# Fitting an antibody to a nematode NTF2-related export protein

The target is an NTF2-related export protein from Meloidogyne, the root-knot nematodes. The site of interest is a surface where helices, strands and loops meet, and the binder is an antibody Fv, made of a heavy (VH) and a light (VL) variable domain.

Target sequence: MAYNTNFDQVGQAFIAHYYSKFDVPDVAARTAGLTDLYDADLSFMTFEGTPVRGRAAILEKFGSLQFRSIQHAITMTDCQPLPDGSILVTVIGQLKTDDDPVNSFNHCFVLKPNTTGSFYISNEIFRLILH

Starting design: VH: QVELVQSGAEVKKPGESLKISCKGSGYIFLFYLIGWVRQAPGKGLEWMGIINLAVDDTRYSPSFQGQVTISADKSISTAYLQWSSLKASDTAMYYCARITRGDDASVLLYWGQGTLVTVSS VL: DIALTQPASVSGSPGQSITISCTGTSSDIGDLSYISWYQQHPGKAPKLMIYEVSKRPSGVSNRFSGSKSGNTASLTISGLQAEDEADYYCSSFDDSLYSTVFGGGTKLTVL

Folding the sequences together gives this model.
């Protein structure tokens, strides 16, 4: 069980779900919809260069973002299997918040199987791409 | 909203085949494992086996190895429990459950409503 | 192999507290740190009441509490109500075997 042969199917389904839960107007609904994707202690996110560790801190970071509307438009999602059964997922797309100009972004995830084989986000990196 | 919806009750005769279903919605189906639990009339809960949807791996309780087949159709988010030849002793309620991670261990937080299978001559 | 033993039945009156035990029976029984408890009303699916010995899922009344001592886990229901009448199962999921063991179940009768 080194590589997950269904890595692309799993990664694509994850990305569709992730942004469907993120791109909601209500902050409480966003937080509730994303809670189960993170581990209490093991999830690690770097958001625009700032490291954030653990489910609670990650969700608090999302709740602190200052916008009333957000939409991620996905250009491309690439997935790779990792030797431990984890899945590397990288996303390139465009982000619009409120009436702000559209910006490109890169969003990376490592989806790690826990001890029973179900997945959580072990690592996450988000970057706006500014020219 | 996480939901597991099972197929309806079945009345069968010994020797017939049967395939019952469990459809997941409201979550990333491929992210989680699905387990099956049997409960004979008036009896307790029995673990039957589990499927890891991400790697297409199945594992059975020793009591059920070779007795049933656990499978899935990932395109419609559905897991299956199947018999090639039913016995009267297969009369039971069958539940599916999504394996969910607690803090340090796995739990059965989300359950289907159950499928009653009656096998009689 | 781990086996979980529960009493076949317990009873109590409304307002009382009752305790249901779950004891490991194999000499190889390790720490019961991950015991869960499920409530089942007739004709219904089991409902998770307690996980990891003493933790409550969202939406479960604080009248339900769990503990362990040595090789015995306990479910305590305080302020017993008629709706608590059900079957209760302890369980332990073994992540390495992708398998769970259920106790034999305890019928709680509210008199």
């Amino acid at each position: 069980m080194a590589y997950n042969t269904n890595f692309d199917q799993v990664g694509q389904a994850f990305i569709a779900h992730y942004y469907s839960k993120f791109d909601v107007p209500d902050v409480a609904a966003r937080t509730a919809g994303l809670t189960d994707l993170y581990d209490a202690d093991l999830s690690f996110m770097t958001f625009e260069g700032t490291p954030v560790r653990g489910r609670a801190a990650i969700l608090e970071k999302f709740g602190s973002l200052q916008f009333r509307s957000i939409q991620h438009a996905i250009t491309m999602t690439d997935c790779q299997p990792l030797p431990d059964g984890s899945i590397l997922v990288t996303v390139i797309g465009q982000l619009k918040t409120d009436d702000d100009p559209v910006n490109s972004f890169n969003h990376c995830f490592v989806l790690k199987p826990n001890t029973t084989g179900s997945f959580y986000i072990s690592n996450e990196i988000f970057r706006l791409i500014l020219h | 909203q996480v939901e597991l919806v099972q197929s309806g009750a079945e009345v069968k005769k010994p020797g017939e085949s049967l395939k019952i279903s469990c459809k997941g919605s409201g979550y990333i189906f491929l992210f989680y494992l699905i387990g099956w639990v049997r409960q004979a009339p008036g009896k307790g809960l029995e673990w039957m086996g589990i499927i890891n949807l991400a790697v297409d791996d199945t594992r059975y309780s020793p009591s059920f190895q070779g007795q049933v087949t656990i499978s899935a159709d990932k395109s419609i988010s559905t897991a299956y429990l199947q018999w090639s030849s039913l016995k009267a002793s297969d009369t039971a309620m069958y539940y599916c459950a999504r394996i969910t991670r607690g803090d340090d261990a796995s739990v059965l937080l989300y359950w289907g409503q159950g499928t009653l299978v009656t096998v009689s001559s | 192999d781990i086996a979980l033993t529960q009493p076949a039945s317990v009873s109590g009156s409304p307002g009382q507290s009752i305790t249901i035990s779950c004891t490991g029976t194999s000499s190889d029984i390790g720490d019961l740190s991950y015991i869960s408890w499920y409530q089942q009303h007739p004709g219904k699916a089991p409902k998770l009441m307690i996980y990891e010995v003493s933790k409550r899922p969202s939406g479960v009344s604080n009248r339900f509490s769990g503990s362990k001592s040595g090789n015995t886990a306990s479910l305590t229901i305080s302020g017993l109500q008629a709706e608590d009448e059900a079957d209760y199962y302890c369980s332990s999921f073994d992540d390495s075997l992708y398998s769970t063991v259920f106790g034999g179940g305890t019928k709680l009768t509210v008199l």

All structures and binding outcomes here are computer predictions, not measurements. Each step mutates the running best, initially the starting design, and is compared with it. Residues are numbered sequentially along each chain, not by an antibody scheme.

## VH position 31 in CDR-H1

Problem 1. Is the predicted effect of VH p.Phe31Ile on affinity enhancing, neutral or detrimental?

Solution. Detrimental. An aromatic ring gives way to a smaller, branched side chain. Neither this variant nor the starting design can be placed reliably on the target, so contacts cannot explain the drop.

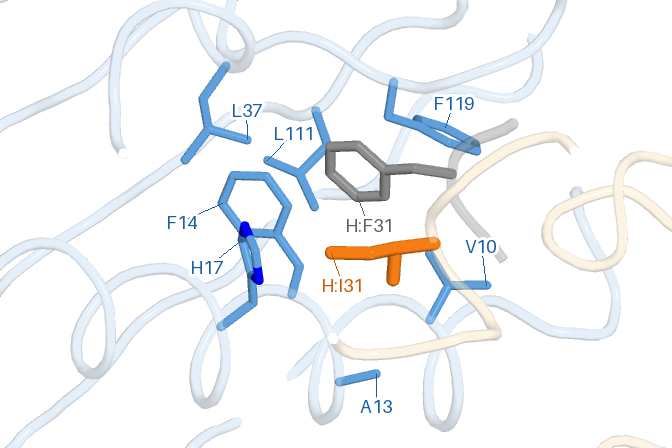
VH p.Phe31Ile, with the old side chain in gray, the new one in orange and target residues, including Val10, Phe14 and Phe119, in blue. In every panel, a dashed line is a polar contact in that particular model; the discussion ignores those that don't recur across predictions.

Problem 2. Would VH p.Phe31Tyr make the binder better?

Solution. Probably not; it looks worse. Tyrosine keeps the ring and adds a polar hydroxyl, but again there is no dependable pose to interpret. The starting design remains the running best.

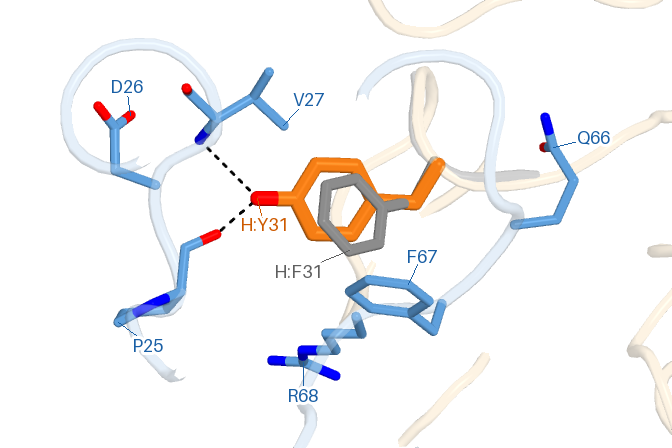
VH p.Phe31Tyr, with the old binder laid onto the new pose, near target Pro25, Asp26, Phe67 and Arg68.

## VH position 55 in CDR-H2

Problem 3. With VH p.Val55Phe, would the binder be expected to hold the target more firmly?

Solution. Yes, far more firmly. With valine the pose is uncertain; with phenylalanine it is well defined, and the ring rests against target Asn4, Gly85, Pro113 and Phe119. A large, flat side chain plausibly spans a hollow between strands and loops that valine cannot fill. This variant becomes the running best.

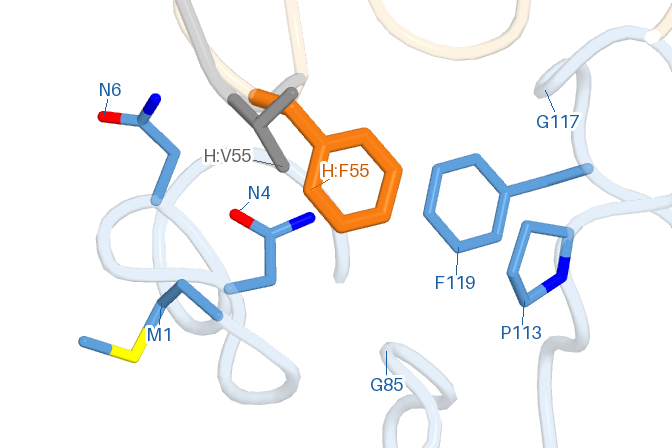
VH p.Val55Phe among target Asn4, Gly85, Pro113 and Phe119.

Problem 4. What happens to predicted affinity when VH p.Phe55Leu is introduced?

Solution. It falls. Leucine still meets target Asn4 but loses Gly85, Pro113 and Phe119. Hydrophobicity alone seems insufficient without the ring's reach and breadth, and VH Phe55 stays.

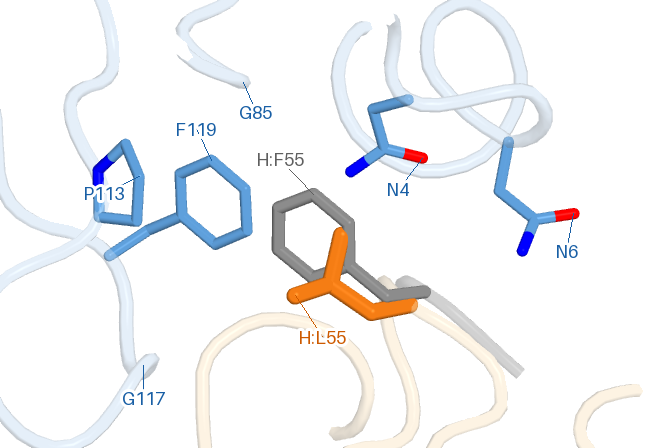
VH p.Phe55Leu with target Asn4, Gly85, Pro113 and Phe119.

## Across the VH loops

Problem 5. How does VH p.Gly26His affect modelled affinity: is it enhancing, neutral or detrimental?

Solution. Neutral. Glycine and histidine both merely graze target His17, suggesting that this edge of CDR-H1 has room for a side chain but little to offer it. The mutation is not carried forward.

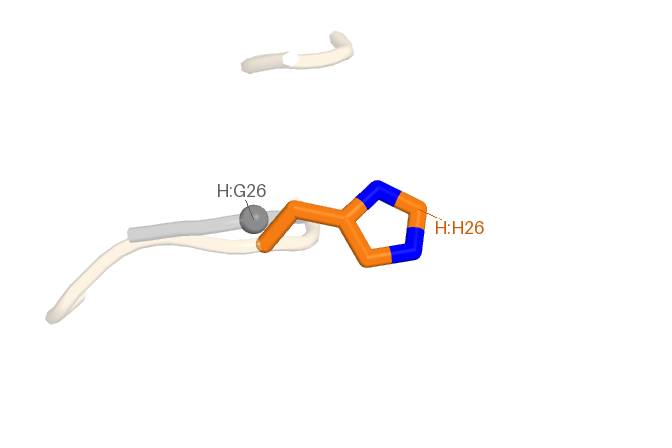
VH p.Gly26His, with no target residue close enough to be drawn.

Problem 6. Would VH p.Phe31Leu improve the binder?

Solution. Probably not; it looks far worse. In the running best, VH Phe31 nestles among target Val10, Phe14, Leu37, Leu111 and Phe119, and its backbone hydrogen-bonds to that of target Phe119. With leucine, no reliable pose remains. This hydrophobic pocket between helices and strands appears to need a full ring.

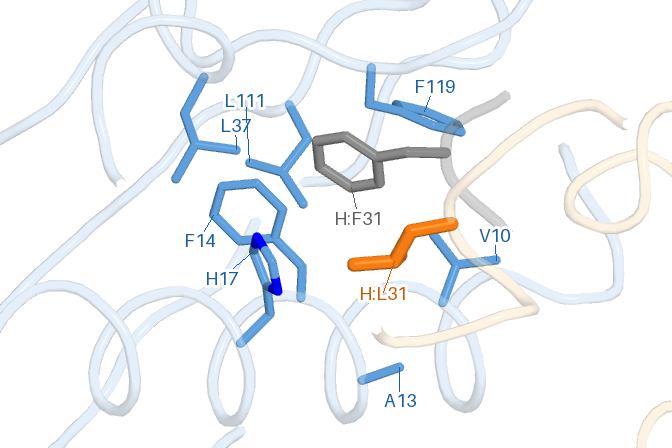
VH p.Phe31Leu with target Val10, Phe14, Leu37, Leu111 and Phe119.

Problem 7. Would VH p.Ile28Asn give the binder a firmer predicted hold?

Solution. No, a much weaker one. This CDR-H1 isoleucine lies against Ala13, Phe14 and His17 on a target helix, whereas the asparagine variant cannot be placed with confidence. Asparagine is similar in size but polar, so it probably makes a poor cover for this largely nonpolar patch.

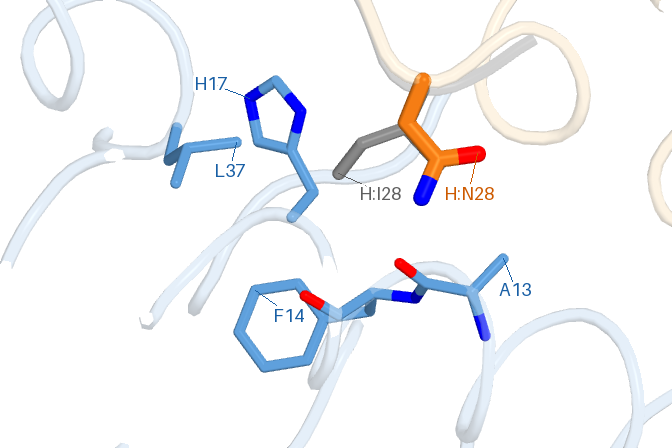
VH p.Ile28Asn, laid onto the earlier design's pose, beside target Ala13, Phe14, His17 and Leu37.

Problem 8. What happens to computed affinity with VH p.Leu33Ala/p.Leu53His/p.Phe55Asn?

Solution. It falls sharply. Beforehand, VH Leu33 in CDR-H1 leans on target Gly117 and Ser118, VH Leu53 in CDR-H2 brushes target Asn6, and VH Phe55 fills its hollow. Afterwards the pose is uncertain. Lost hydrophobic packing is a likely cause, though the damage cannot be divided among the mutations.

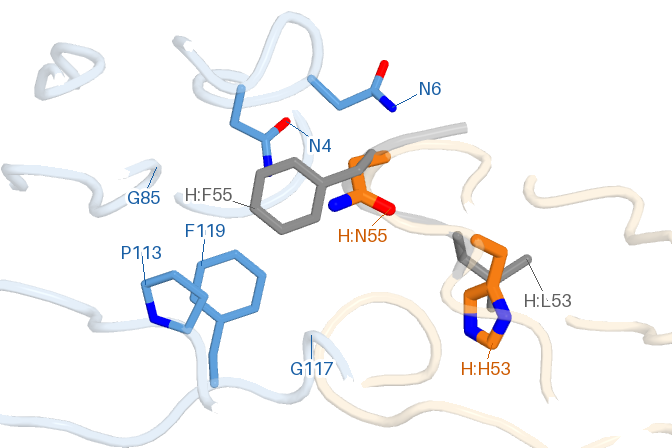
VH p.Leu53His/p.Phe55Asn with target Asn4, Asn6, Pro113 and Phe119.

Problem 9. Is VH p.Phe31Met predicted to be enhancing, neutral or detrimental?

Solution. Strongly detrimental. The ring's packing in the hydrophobic pocket gives way to an unsettled pose. Methionine is nonpolar and flexible, yet it falls short, as isoleucine, leucine and tyrosine do. Together they suggest a pocket that fits a flat ring and has little tolerance for an added hydroxyl.

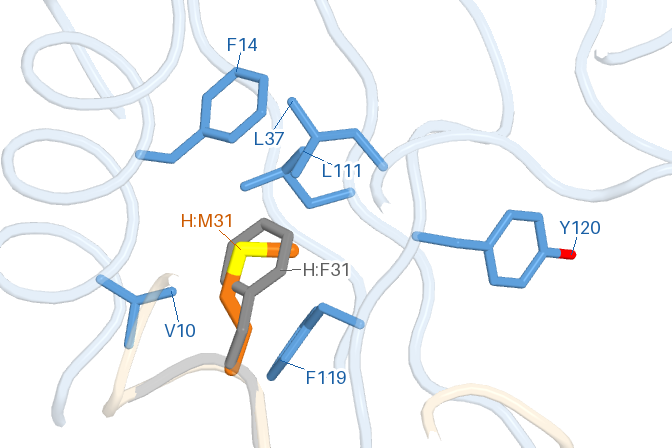
VH p.Phe31Met with target Val10, Phe14, Leu37, Leu111 and Phe119.

Problem 10. Would VH p.Gly26Gln/p.Tyr27Ser/p.Tyr110Arg make a better binder?

Solution. Probably not; it looks much worse. VH Gly26 and Tyr27 only skim target His17, and VH Tyr110 in CDR-H3 only skims target Asp36, yet the variant has no trustworthy pose. Such light contacts do not explain the loss. The loops may change shape, but no single mutation can be blamed.

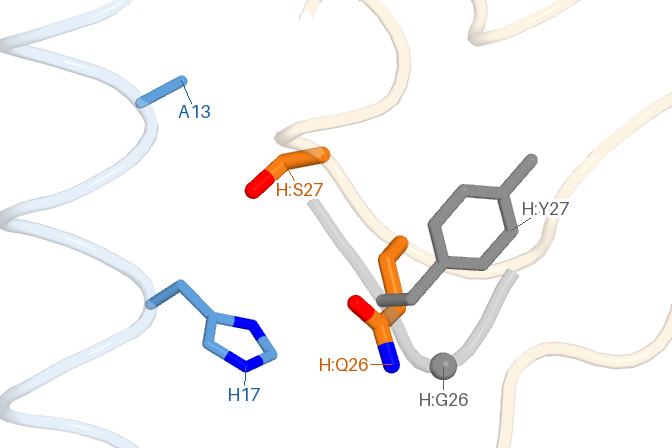
VH p.Gly26Gln/p.Tyr27Ser, laid onto the earlier design's pose, near target Ala13 and His17.

Problem 11. With VH p.Asp56Ile, would the modelled binder hold on more firmly?

Solution. No, far less firmly. The CDR-H2 aspartate hydrogen-bonds to target Asn6, something an isoleucine side chain cannot do, and the variant's placement becomes doubtful. That polar link may help position the neighbouring VH Phe55.

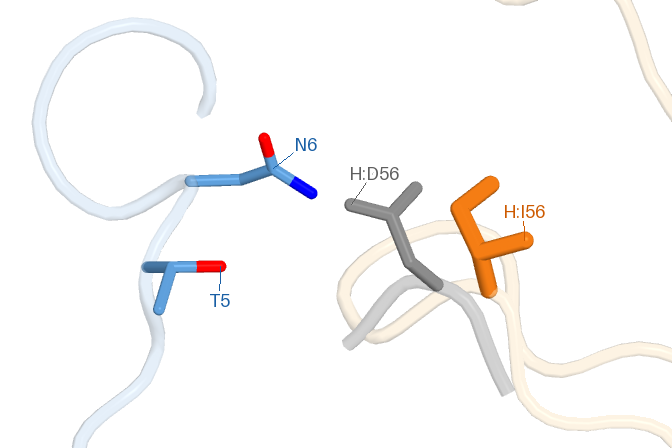
VH p.Asp56Ile beside target Thr5 and Asn6.

Problem 12. What does VH p.Tyr27His do to predicted affinity?

Solution. Affinity falls steeply. The tyrosine makes only glancing contact with target His17, too little to explain why the pose becomes unreliable with histidine. One possibility is that the larger ring braces CDR-H1, presenting VH Ile28 and Phe31 to the target. The running best still carries only VH p.Val55Phe.

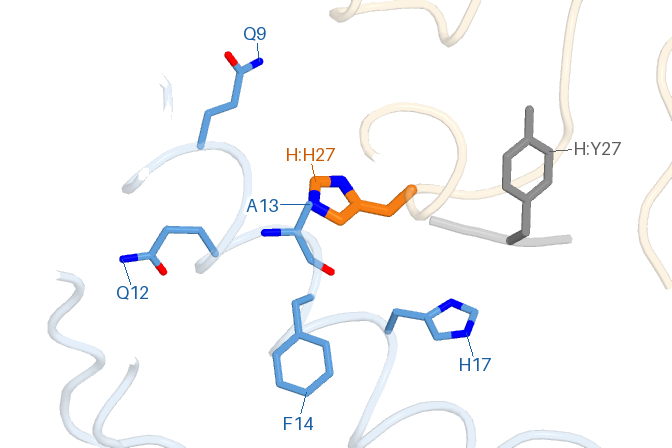
VH p.Tyr27His, laid onto the earlier design's pose, with target Gln9, Ala13, Phe14 and His17.

## CDR-L3, CDR-H3 and the target loop around Thr116

Problem 13. Is the expected effect of VL p.Tyr98Lys enhancing, neutral or detrimental?

Solution. Detrimental. This CDR-L3 tyrosine rests on target Thr116, while lysine finds no lasting contact. Nearby, VL Asp95 loses its hydrogen bond to target Thr115 and its packing against Thr116. VH Arg101 gains packing with target Asp36 and hydrogen bonds to the backbones of target Asp36 and Tyr38, evidently without compensating. A long, positively charged side chain may sit poorly beside this uncharged target loop.

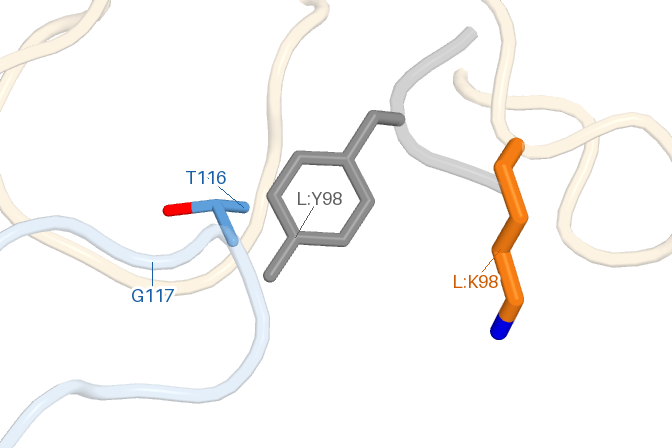
VL p.Tyr98Lys near target Thr116 and Gly117.

Problem 14. Would VL p.Asp95Asn make the binder better?

Solution. Probably not; it looks unchanged. Aspartate hydrogen-bonds to target Thr115 and sits against Thr115 and Thr116, while its neutral counterpart keeps no steady contact. These interactions seem to add little overall, perhaps because water serves the exposed polar groups about as well. The running best keeps the aspartate.

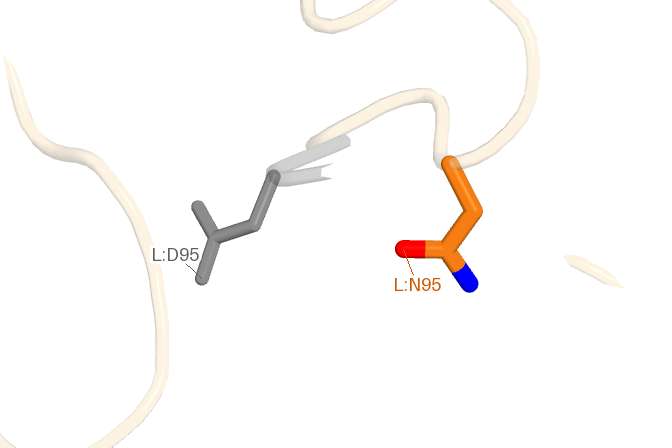
VL p.Asp95Asn, with the old binder laid onto the new pose and no target residue near enough to draw.

Problem 15. Would VL p.Tyr98Arg be expected to tighten the binder's hold?

Solution. No, the predicted hold loosens. Like lysine, arginine gives up the contact with target Thr116, and VL Asp95 again loses its hydrogen bond to target Thr115 and its packing against Thr116. Since step 14 suggests that the aspartate's contacts are dispensable, charge or length at VL position 98 is the likelier cause.

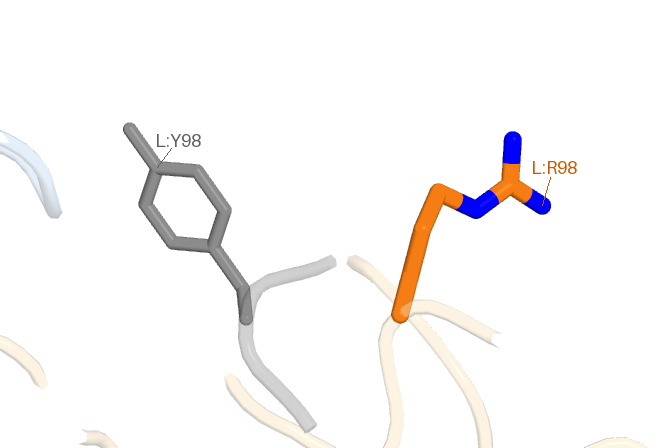
VL p.Tyr98Arg, with the old binder laid onto the new pose and no target residue within drawing range.

Problem 16. What happens to modelled affinity when VL p.Tyr98Thr is introduced?

Solution. It rises, and this variant becomes the running best. Threonine only brushes target Thr116, where tyrosine packs against it, and VL Asp95 also stops packing there. The contacts therefore do not explain the gain. A smaller, uncharged residue may simply let the loops settle more comfortably.

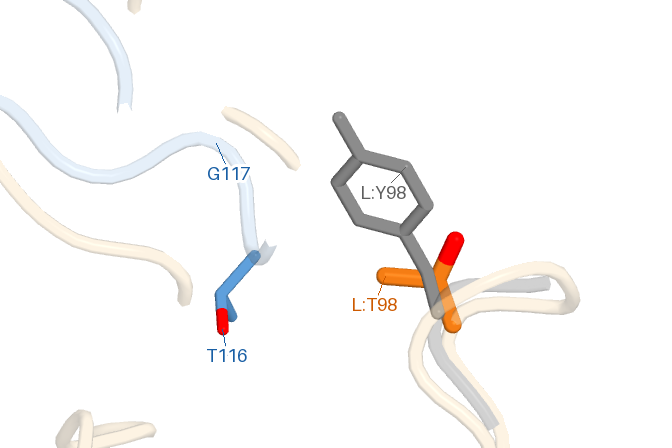
VL p.Tyr98Thr near target Thr116 and Gly117.

Problem 17. Is VH p.Leu108Ala together with VL p.Thr98Leu/p.Thr100Ala predicted to be enhancing, neutral or detrimental?

Solution. Enhancing, and all three mutations are kept. VL Leu98 grazes target Thr116 just as threonine does. VH position 108 in CDR-H3 and VL position 100 in CDR-L3 have no persistent target contact before or after. New hydrogen bonds appear elsewhere, from VH Asn52 to the backbone of target Gly117 and from VH Thr100 to target Ser118. This suggests an indirect adjustment of the loops, which cannot be credited to any one mutation.

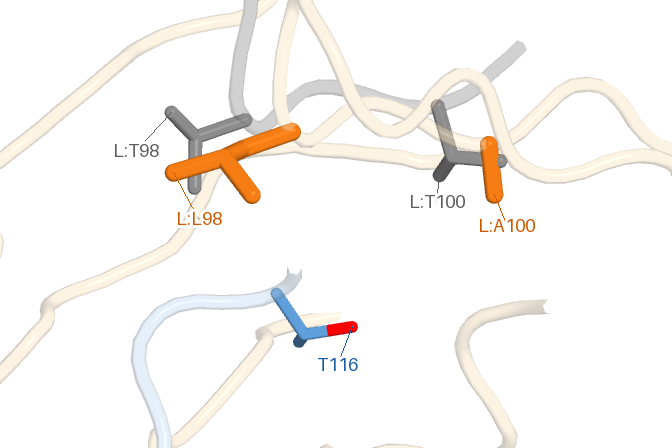
VL p.Thr98Leu/p.Thr100Ala with target Thr116.

## The whole interface

The design from step 17 is the best of the series and ranks far above the start in predicted binding. Relative to the start, it carries VH p.Val55Phe/p.Leu108Ala and VL p.Tyr98Leu/p.Thr100Ala.

Final design: VH: QVELVQSGAEVKKPGESLKISCKGSGYIFLFYLIGWVRQAPGKGLEWMGIINLAFDDTRYSPSFQGQVTISADKSISTAYLQWSSLKASDTAMYYCARITRGDDASVALYWGQGTLVTVSS VL: DIALTQPASVSGSPGQSITISCTGTSSDIGDLSYISWYQQHPGKAPKLMIYEVSKRPSGVSNRFSGSKSGNTASLTISGLQAEDEADYYCSSFDDSLLSAVFGGGTKLTVL

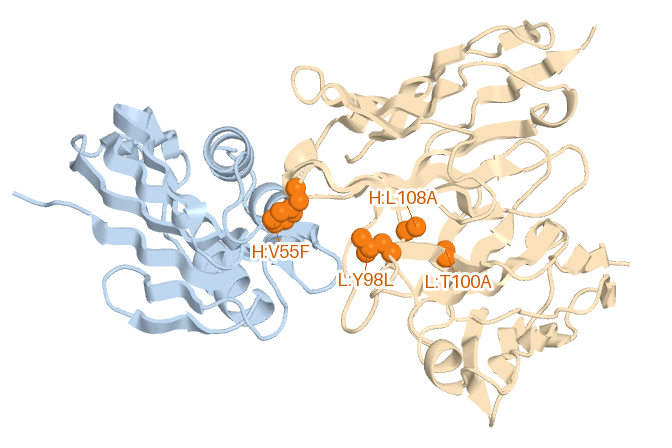
The final complex, with the target in pale blue, the binder in pale orange and the side chains that differ from the start as orange spheres.

The predictions favor an interface carried by two VH phenylalanines that both meet target Phe119. VH Phe31 fills the pocket lined by target Val10, Phe14, Leu37 and Leu111, while VH Phe55 reaches target Asn4, Gly85 and Pro113. Around these anchors, the predictions favor hydrophobic VH Ile28 against the target helix, VH Asp56 as a hydrogen-bond partner for target Asn6, and VH Tyr27 despite its slight contact.

The target stretch from Asn114 to Ser118 is met mostly by polar groups. VH Asn52, Thr100, Arg101 and Ser106 supply hydrogen bonds and VH Leu33 adds packing, although none is tested on its own. Beside them, VL position 98 fares best with an uncharged residue smaller than tyrosine: threonine, or leucine as part of the final combination.

The changes to avoid, by these predictions, are replacing either phenylalanine anchor, even with another hydrophobic residue, making VH position 28 polar or VH position 56 nonpolar, shrinking VH Tyr27, and putting a positive charge at VL position 98.